Side-chain substitutions in a minibinder against a LUD domain protein

The site considered here, on a LUD domain-containing protein from a Chloroflexota bacterium, poses a problem of mixed chemistry. Leucine, methionine and phenylalanine side chains lie among arginines, acidic groups and loop backbone. A binder must cover the nonpolar surface without stripping water from polar groups that it cannot then satisfy.

Target sequence: MTITLTDPGPPNLEFEKPADRSRLESTAAALRRRGFHAQVADSAEHARRLVLEAIPEGAEVHSALSETIRELGISAEIDESGRYESIRTRLRGLDRATQGREMRKLGAAPDYIVGSAHAITDDGEVIVASGSGSQLGAYAYAGGNVILVVGHQKLVRDLDEGLRRVREYSLPREFVRMQSEGFPGSMLAKTLIIHHEPSGRINVILVPETLGF

Starting binder, 68 residues: MKKLEDMSQLELFQFQMDFYEYYGLPVVINEDYTLTVKHKKDRISKEEAKKIIKQLIEDGYNVTVADE

Modelled complex:
């Protein structure tokens, strides 16, 4: 049995288009109307500080494997500073062959999780694509506090454009990145769309810079 | 522990994804069933990567490390 990955071709560069401050603020307001906490950072460095300030010292924290979060150095701070109870560090101490169920539980239900999204619609909906789904359970339900950092190029008009962005831009970029890691490529396995979050557990930080893809 | 050469293509894919998704460490299965581990210091510390590699070797895998 062979899984064949379809090369998605080059990314549609229309989806690298920046958004101005006015659109970012309008989108943050739309997110708030749907129950998210939302704000617009001054810069990528300000966004990094906002994330780290939102996480109490000693907190149980997981970071999704996100180019946005890696580019900001947040993953390294969470995993290596000693100021947090890193779920990644705990996972690395477990044996996947005999403790897989415990590993799934730890990854799915962190007290804090930091990641990104692949598109945010003008009316405040969040779209996250994943090849594995490893972060999606935490975003959807079981994460106690979700912090999503999103660069301005990820704003889209509506859900149709957001799904196009995922297929025409995010996937082509991820395909090449996974090849650089030695894998055959990537695929779109799962997409999460969050229309509302009335609990307030999801905090979206919009950034006036290009981050990730 | 099941030998890599006895795994289906789907099992081999899942093996690689488990290391990537849980540990954050790219582990690639080569055609000769050796493992190449690519360490990127901005993704995982050298000390953490060494612990995982040691476990793989103790489990009987033939591991080559490629530094970035």
């Amino acid at each position: 049995m062979t899984i064949t990955l379809t090369d998605p071709g080059p990314p549609n560069l229309e989806f690298e288009k920046p958004a101005d401050r006015s659109r970012l603020e309008s989108t943050a307001a739309a997110l708030r109307r749907r129950g998210f906490h939302a704000q617009v950072a001054d810069s990528a460095e300000h966004a990094r500080r906002l994330v780290l300030e939102a996480i109490p010292e000693g907190a149980e924290v997981h970071s999704a494997l996100s180019e946005t979060i890696r580019e900001l150095g947040i993953s390294a701070e969470i995993d290596e500073s000693g100021r947090y109870e890193s779920i990644r560090t705990r996972l690395r101490g477990l044996d996947r062959a005999t403790q897989g169920r415990e590993m799934r539980k730890l990854g799915a239900a962190p007290d804090y999780i930091v990641g990104s999204a692949h598109a945010i619609t003008d009316d405040g909906e969040v779209i996250v694509a994943s090849g594995s789904g490893s972060q999606l359970g935490a975003y959807a339900y079981a994460g106690g506090n979700v912090i999503l950092v999103v660069g301005h190029q990820k704003l889209v008009r509506d859900l149709d454009e957001g799904l196009r962005r995922v297929r025409e831009y995010s996937l082509p970029r991820e395909f090449v990145r996974m090849q650089s890691e030695g894998f055959p490529g990537s695929m779109l396995a799962k997409t999460l769309i969050i229309h509302h979050e009335p609990s307030g557990r999801i905090n979206v930080i919009l950034v006036p810079e290009t981050l990730g893809f | 522990m099941k030998k890599l050469e006895d795994m289906s293509q789907l099992e081999l894919f899942q093996f690689q994804m488990d290391f990537y998704e849980y540990y954050g460490l790219p582990v690639v299965i080569n055609e000769d069933y050796t493992l190449t581990v690519k360490h990127k210091k901005d993704r995982i510390s050298k000390e953490e990567a060494k612990k995982i590699i040691k476990q793989l070797i103790e489990d009987g895998y033939n591991v080559t490390v490629a530094d970035e």

Every structure and binding outcome below is a computational prediction, not a measurement. Each mutant is built from the best design so far, the incumbent, and compared with it. All substitutions are in the binder.

1. Changing methionine 17 to tyrosine, phenylalanine 19 to leucine, glutamate 21 to arginine and glutamate 48 to phenylalanine is predicted to impair binding. In the incumbent's first helix, Met17 and Phe19 rest against target Phe183 and Arg96 respectively, while Glu21 hydrogen-bonds to target Ser132 and Ser134. Arginine may suit those serines poorly, but the mutant has no reliable pose, and no single substitution can be blamed.

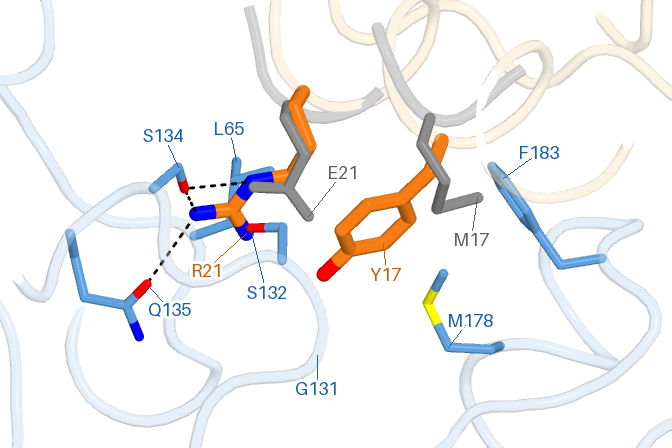
Glutamate 21 to arginine and methionine 17 to tyrosine near target Ser132, Ser134 and Phe183, with old side chains gray, new ones orange and target residues blue. Throughout, dashed lines are the polar contacts of just the one model drawn; the discussion ignores those that don't recur across predictions.

2. The computed verdict on aspartate 42 to tryptophan is likely worse binding. This loop aspartate forms a salt bridge with target Arg70. No dependable pose emerges for the mutant, plausibly because a bulky, neutral ring replaces a small, complementary charge.

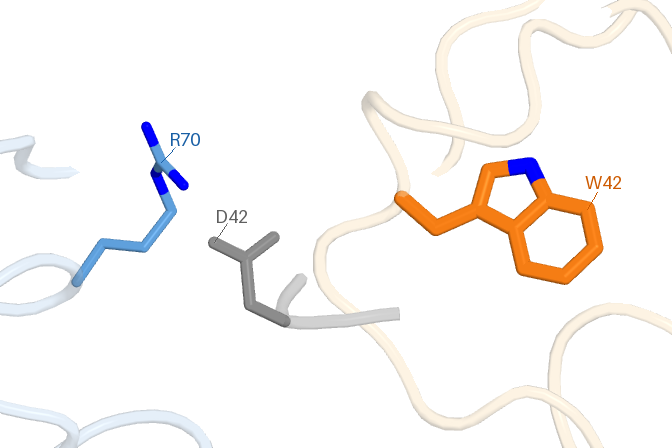
Aspartate 42 to tryptophan, laid onto the earlier pose beside target Arg70.

3. With leucine 10 to tyrosine, aspartate 18 to valine and glutamate 48 to glutamine, the modelled complex seems just as tightly bound. Val18 gives up the salt bridge to target Arg96 but still packs against that residue, so the charge pair appears dispensable. Positions 10 and 48 have little target contact before or after. The incumbent stands.

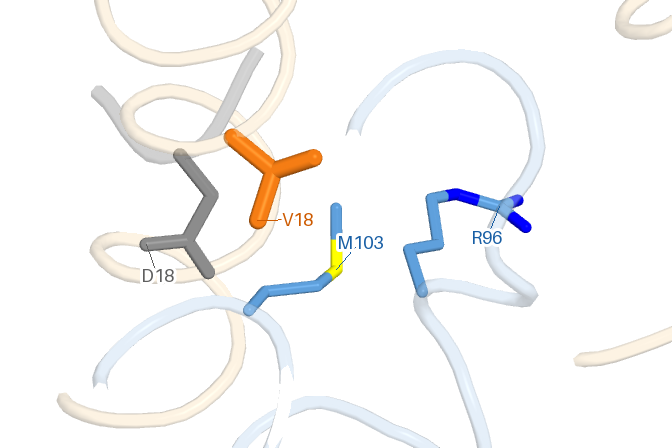
Aspartate 18 to valine beside target Arg96 and Met103.

4. With glutamine 9 to phenylalanine, aspartate 18 to asparagine, arginine 43 to tyrosine and serine 45 to methionine applied, predicted binding is reduced. The incumbent's Gln9 lies against target Met1 and Thr2, and its Asp18 and Arg43 pair with target Arg96 and Glu181. Both salt bridges are forfeited, though the first has already seemed expendable. Without a credible pose, the cause stays open.

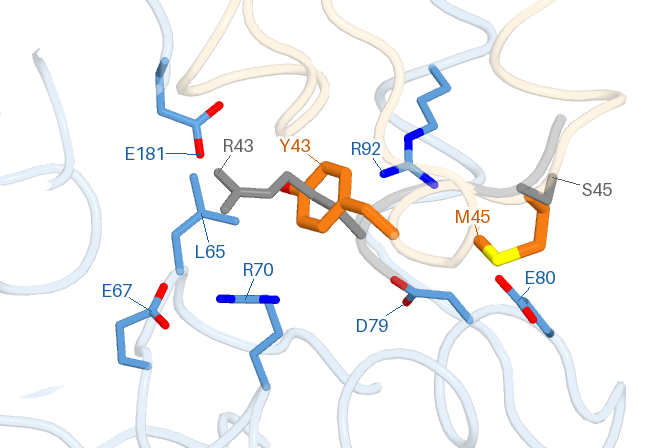
Arginine 43 to tyrosine and serine 45 to methionine, laid onto the earlier pose near target Arg70, Glu80 and Glu181.

5. Combining glutamine 16 to asparagine, aspartate 18 to glutamate, glutamate 21 to arginine and lysine 40 to isoleucine seems to hurt predicted binding, and leaves the pose uncertain. Position 16 loses reach toward target Phe183, and Ile40 cannot keep the lysine's salt bridge to target Glu181. Arginine at binder position 21 again accompanies a decline, which is suggestive but does not isolate it.

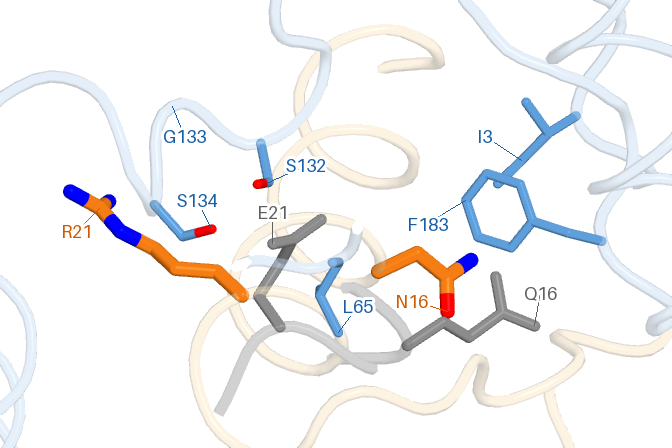
Glutamate 21 to arginine and glutamine 16 to asparagine near target Ser132, Ser134 and Phe183.

6. Under the isoleucine 52 to aspartate substitution, interaction with the target is expected to be disfavoured. Ile52, in the binder's second helix, has no consistent target contact in the incumbent, and the mutant cannot be placed with confidence. Contacts therefore do not explain the loss; a charge here may disturb the binder's own hydrophobic packing.

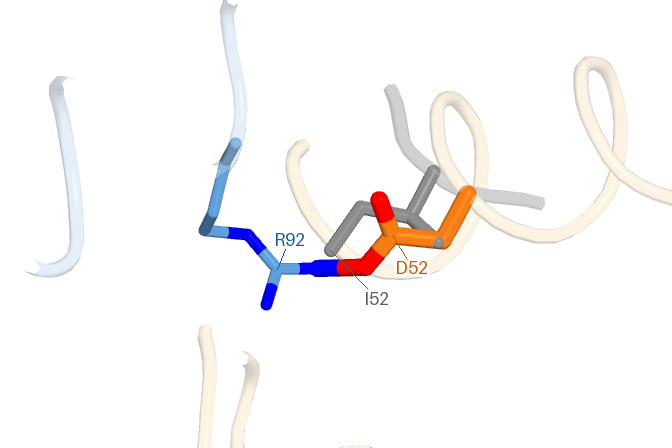
Isoleucine 52 to aspartate near target Arg92.

7. Changing isoleucine 44 to valine is predicted to make no difference to binding. Both branched side chains pack from this loop against target Arg92, so the extra carbon appears unnecessary. Elsewhere the binder gains contact with target Ile3 and Leu5 and loses some with Arg96. The substitution is not kept.

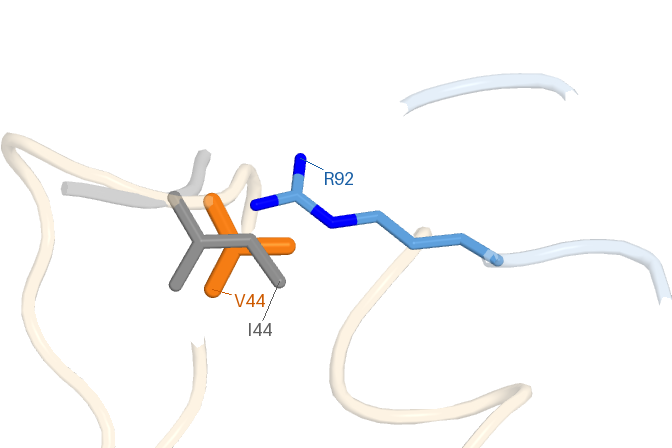
Isoleucine 44 to valine beside target Arg92.

8. For methionine 17 to leucine, tyrosine 20 to glutamate, tyrosine 23 to glutamate and glutamate 48 to aspartate, the prediction is much worse binding. The incumbent's Tyr20 packs against target Leu65, Met178 and Phe183 and hydrogen-bonds to Arg177. Its Tyr23 lies among target Leu91, Arg92, Arg96 and Met103. No convincing pose survives, perhaps because carboxylates cannot replace rings on these largely nonpolar surfaces, although the substitutions are not separated.

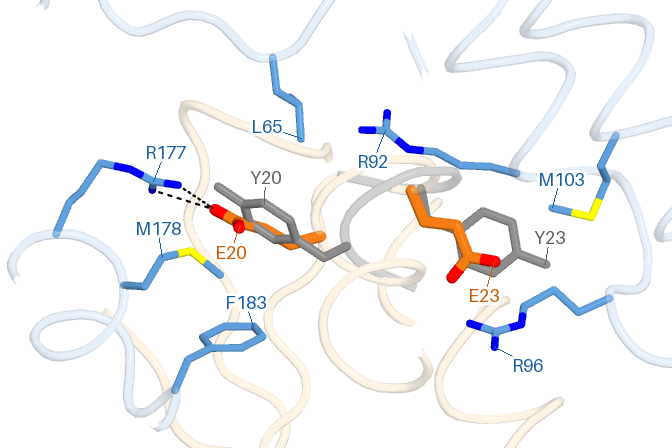
Tyrosine 23 to glutamate and tyrosine 20 to glutamate among target Leu65, Arg92, Arg96, Met103 and Phe183.

9. With tyrosine 20 to methionine, tyrosine 22 to glutamate, lysine 41 to tyrosine and isoleucine 44 to aspartate, the complex is predicted to be far more loosely bound. Position 20 loses its ring and hydroxyl, and acids replace the side chains that pack on target Met103 and Arg92. Any of these could contribute, and the model offers no trustworthy pose to distinguish them.

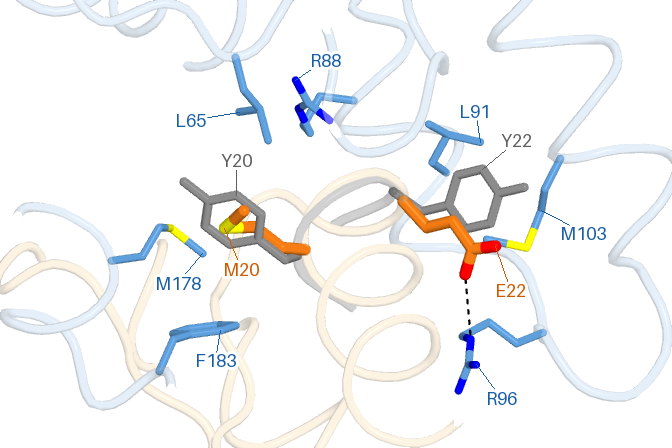
Tyrosine 20 to methionine and tyrosine 22 to glutamate near target Leu65, Met103 and Phe183.

10. With tyrosine 23 to histidine applied, computed binding is reduced. Besides packing between target side chains, the tyrosine hydrogen-bonds to the backbone of target Leu94 and Arg96. The smaller, more polar histidine presumably fills this space less well, and no firm pose is found. Here the loss belongs to position 23 alone.

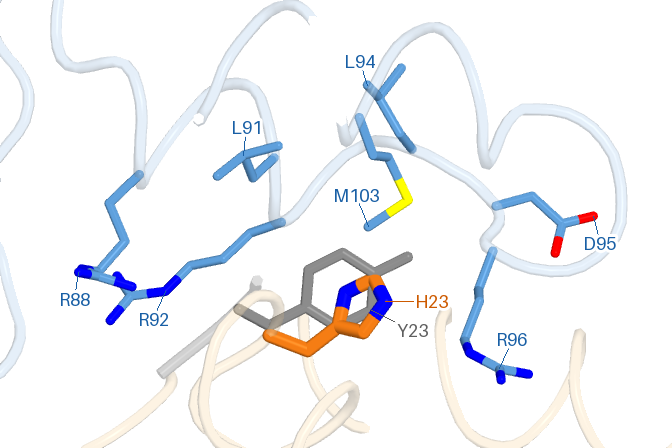
Tyrosine 23 to histidine among target Leu91, Arg92, Leu94, Arg96 and Met103.

11. The phenylalanine 15 to leucine change seems to do nothing to predicted binding, and is set aside. Either side chain only grazes target Arg96 from the first helix. Binder Gln9 gains hydrogen bonds to target Thr2, while binder Tyr23 loses those to the Leu94 and Arg96 backbone, hinting that the tyrosine's value extends beyond those bonds.

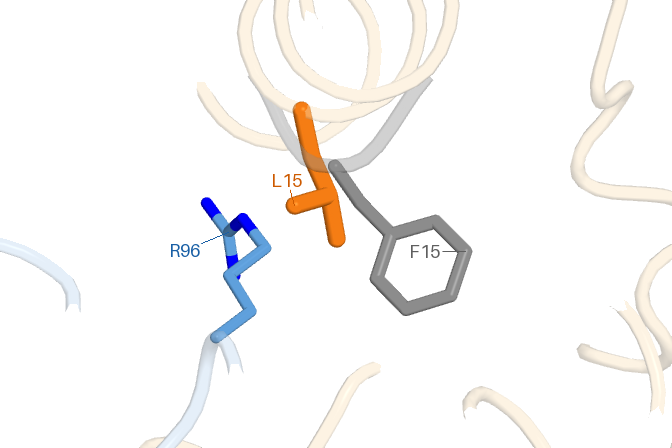
Phenylalanine 15 to leucine near target Arg96.

12. Under glutamine 16 to glutamate, aspartate 18 to histidine and lysine 40 to arginine, interaction is predicted to be disfavoured. A charge replaces the amide that packs on target Phe183, and position 18 loses its acid beside target Arg96. Arg40 could in principle still pair with target Glu181, but the pose is too uncertain to tell.

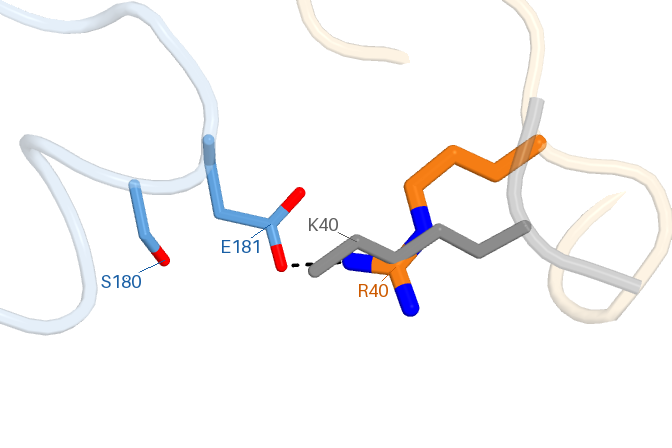
Lysine 40 to arginine near target Ser180 and Glu181.

13. Changing aspartate 59 to histidine is predicted to improve binding greatly. The aspartate, in the second helix, has no lasting target contact, whereas histidine hydrogen-bonds to target Asp95 and packs against Asp95 and Ala97. A likely reading is that an acid approaching another acid has given way to a hydrogen-bond donor. Binder Phe13 also gains contact with target Leu5. This mutant becomes the incumbent.

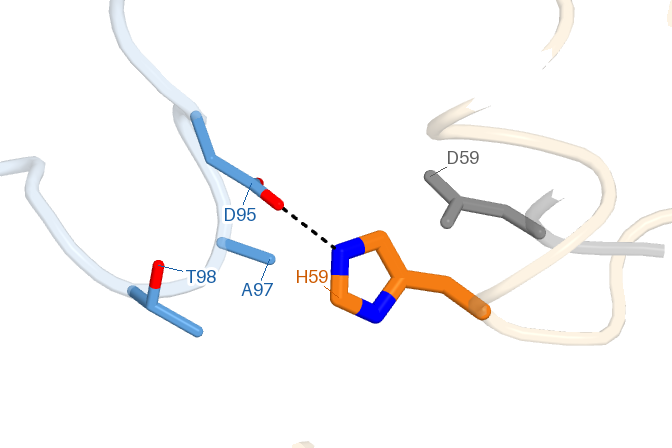
Aspartate 59 to histidine beside target Asp95, Ala97 and Thr98.

14. The computed verdict on tyrosine 22 to proline is likely no change in binding. Proline loses the ring's packing on target Leu91 and Arg96 but keeps contact with Met103 and the backbone hydrogen bond to Arg88. This first-helix position apparently needs no aromatic ring. The incumbent is retained.

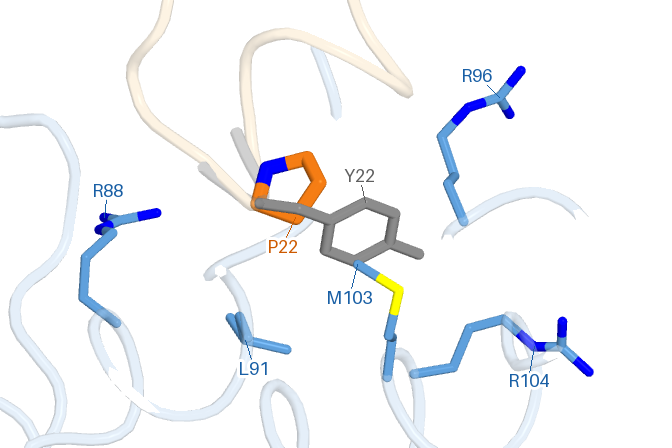
Tyrosine 22 to proline near target Arg88, Leu91, Arg96 and Met103.

15. With valine 28 to isoleucine, arginine 43 to leucine and glutamine 55 to arginine, the modelled complex seems more tightly bound. Ile28 extends the first strand's contact from target Gly182 to Phe183. Leu43 surrenders a salt bridge to target Glu181, but removes a positive charge near Arg70 and Arg177 and packs on Arg70. Arg55 still lies against target Asp95 and adds hydrogen bonds to the backbone of Arg92 and Leu94. Each could help, and all are carried forward.

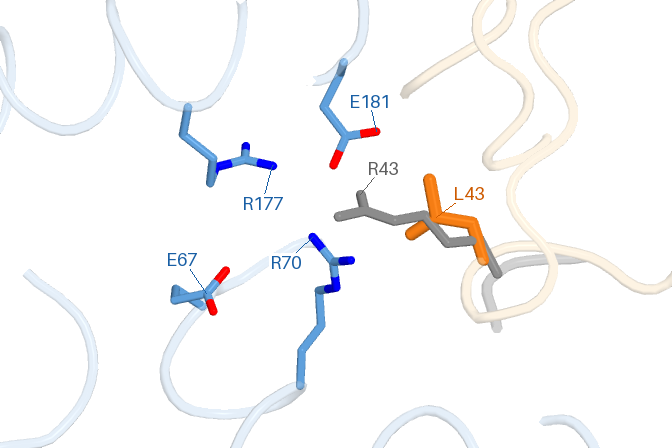
Arginine 43 to leucine near target Arg70, Arg177 and Glu181.

16. With phenylalanine 13 to tyrosine, isoleucine 28 to phenylalanine and aspartate 42 to alanine applied, binding is expected to be reduced. The new rings keep their predecessors' contacts, but Ala42 loses the salt bridge to target Arg70, and binder Tyr20 loses its hydrogen bond to target Arg177. The missing acid is a reasonable suspect, since tryptophan there also lowers predicted binding.

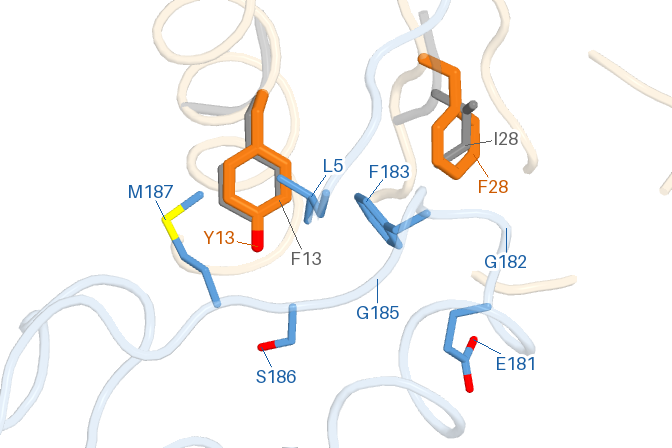
Phenylalanine 13 to tyrosine and isoleucine 28 to phenylalanine near target Leu5, Gly182, Phe183 and Met187.

17. Combining glutamine 9 to glutamate, phenylalanine 19 to tyrosine, tyrosine 22 to proline and proline 26 to isoleucine seems to help predicted binding. Ile26, on the first strand, reaches target Glu181 as well as Phe183, and Pro22 adds a backbone hydrogen bond to target Arg88. Tyr19 still packs on target Arg96, while Glu9 loses the hydrogen bonds to target Thr2 and Thr4. Pro22 alone was neutral in an earlier background, and credit cannot be assigned. The whole set enters the incumbent.

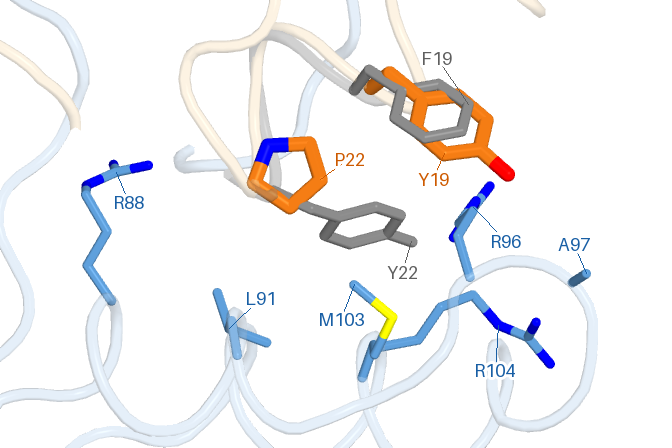
Tyrosine 22 to proline and phenylalanine 19 to tyrosine near target Arg88, Leu91, Arg96 and Met103.

18. Under phenylalanine 13 to tyrosine, tyrosine 20 to isoleucine and isoleucine 44 to valine, interaction is expected to be disfavoured. Ile20 retains only target Phe183, losing Leu65, Met178 and the hydrogen bond to Arg177. Tyr13 loses target Pro184, while Val44, neutral earlier, still touches target Arg92. The smaller side chain at position 20 is the likeliest cause, though Tyr13 also appeared in an earlier setback.

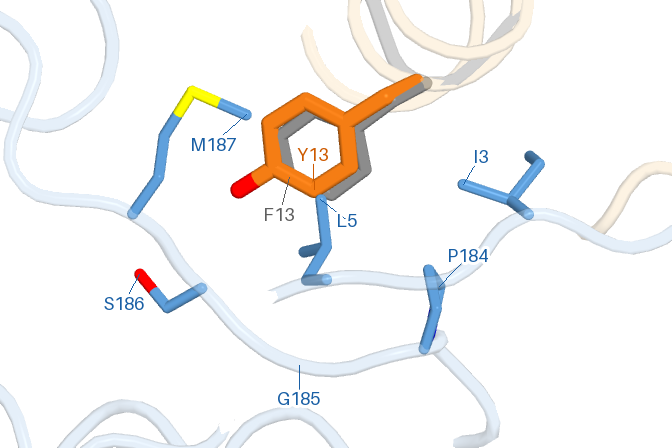
Phenylalanine 13 to tyrosine near target Leu5, Pro184 and Met187.

The best design is mutant 17, which also carries the substitutions of mutants 13 and 15. Its modelled interface is confident, and it is predicted to bind far better than the starting design.

Final sequence: MKKLEDMSELELFQFQMDYYEPYGLIVIINEDYTLTVKHKKDLISKEEAKKIIKRLIEHGYNVTVADE

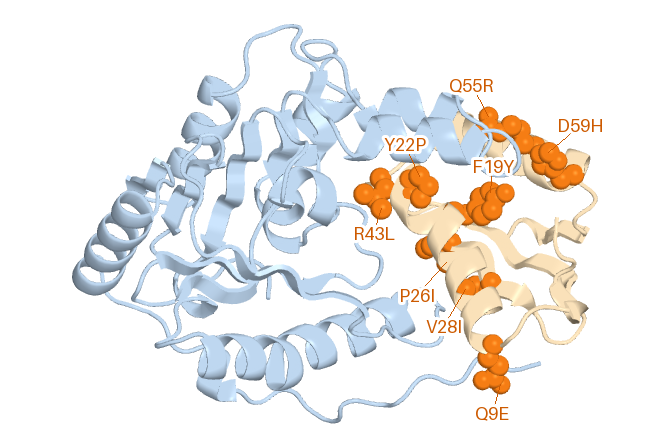
The final complex, with the target pale blue, the binder pale orange and side chains that differ from the start as orange spheres.

The predictions favour a first helix anchored by tyrosines at binder positions 20 and 23, one against target Leu65, Met178 and Phe183, the other among Leu91, Arg92, Arg96 and Met103. Nonpolar side chains at binder positions 13, 17, 26 and 28 cover the target's surface around Phe183 and Pro184. In the second helix, His59 facing target Asp95 is the clearest single gain, and nearby Arg55 supplies donors to the target's backbone. The binder's loop appears best served by an acid at 42 for target Arg70, lysine at 40 for target Glu181, and aliphatic residues at 43 and 44, though much of this evidence comes from combined substitutions.

Binder positions 15, 18 and 22 tolerate some change. The predictions argue against shrinking or charging either anchoring tyrosine, removing the acid at 42, and placing aspartate at 52 or 59. More tentatively, they disfavour arginine at 21 or 43 and tyrosine at 13.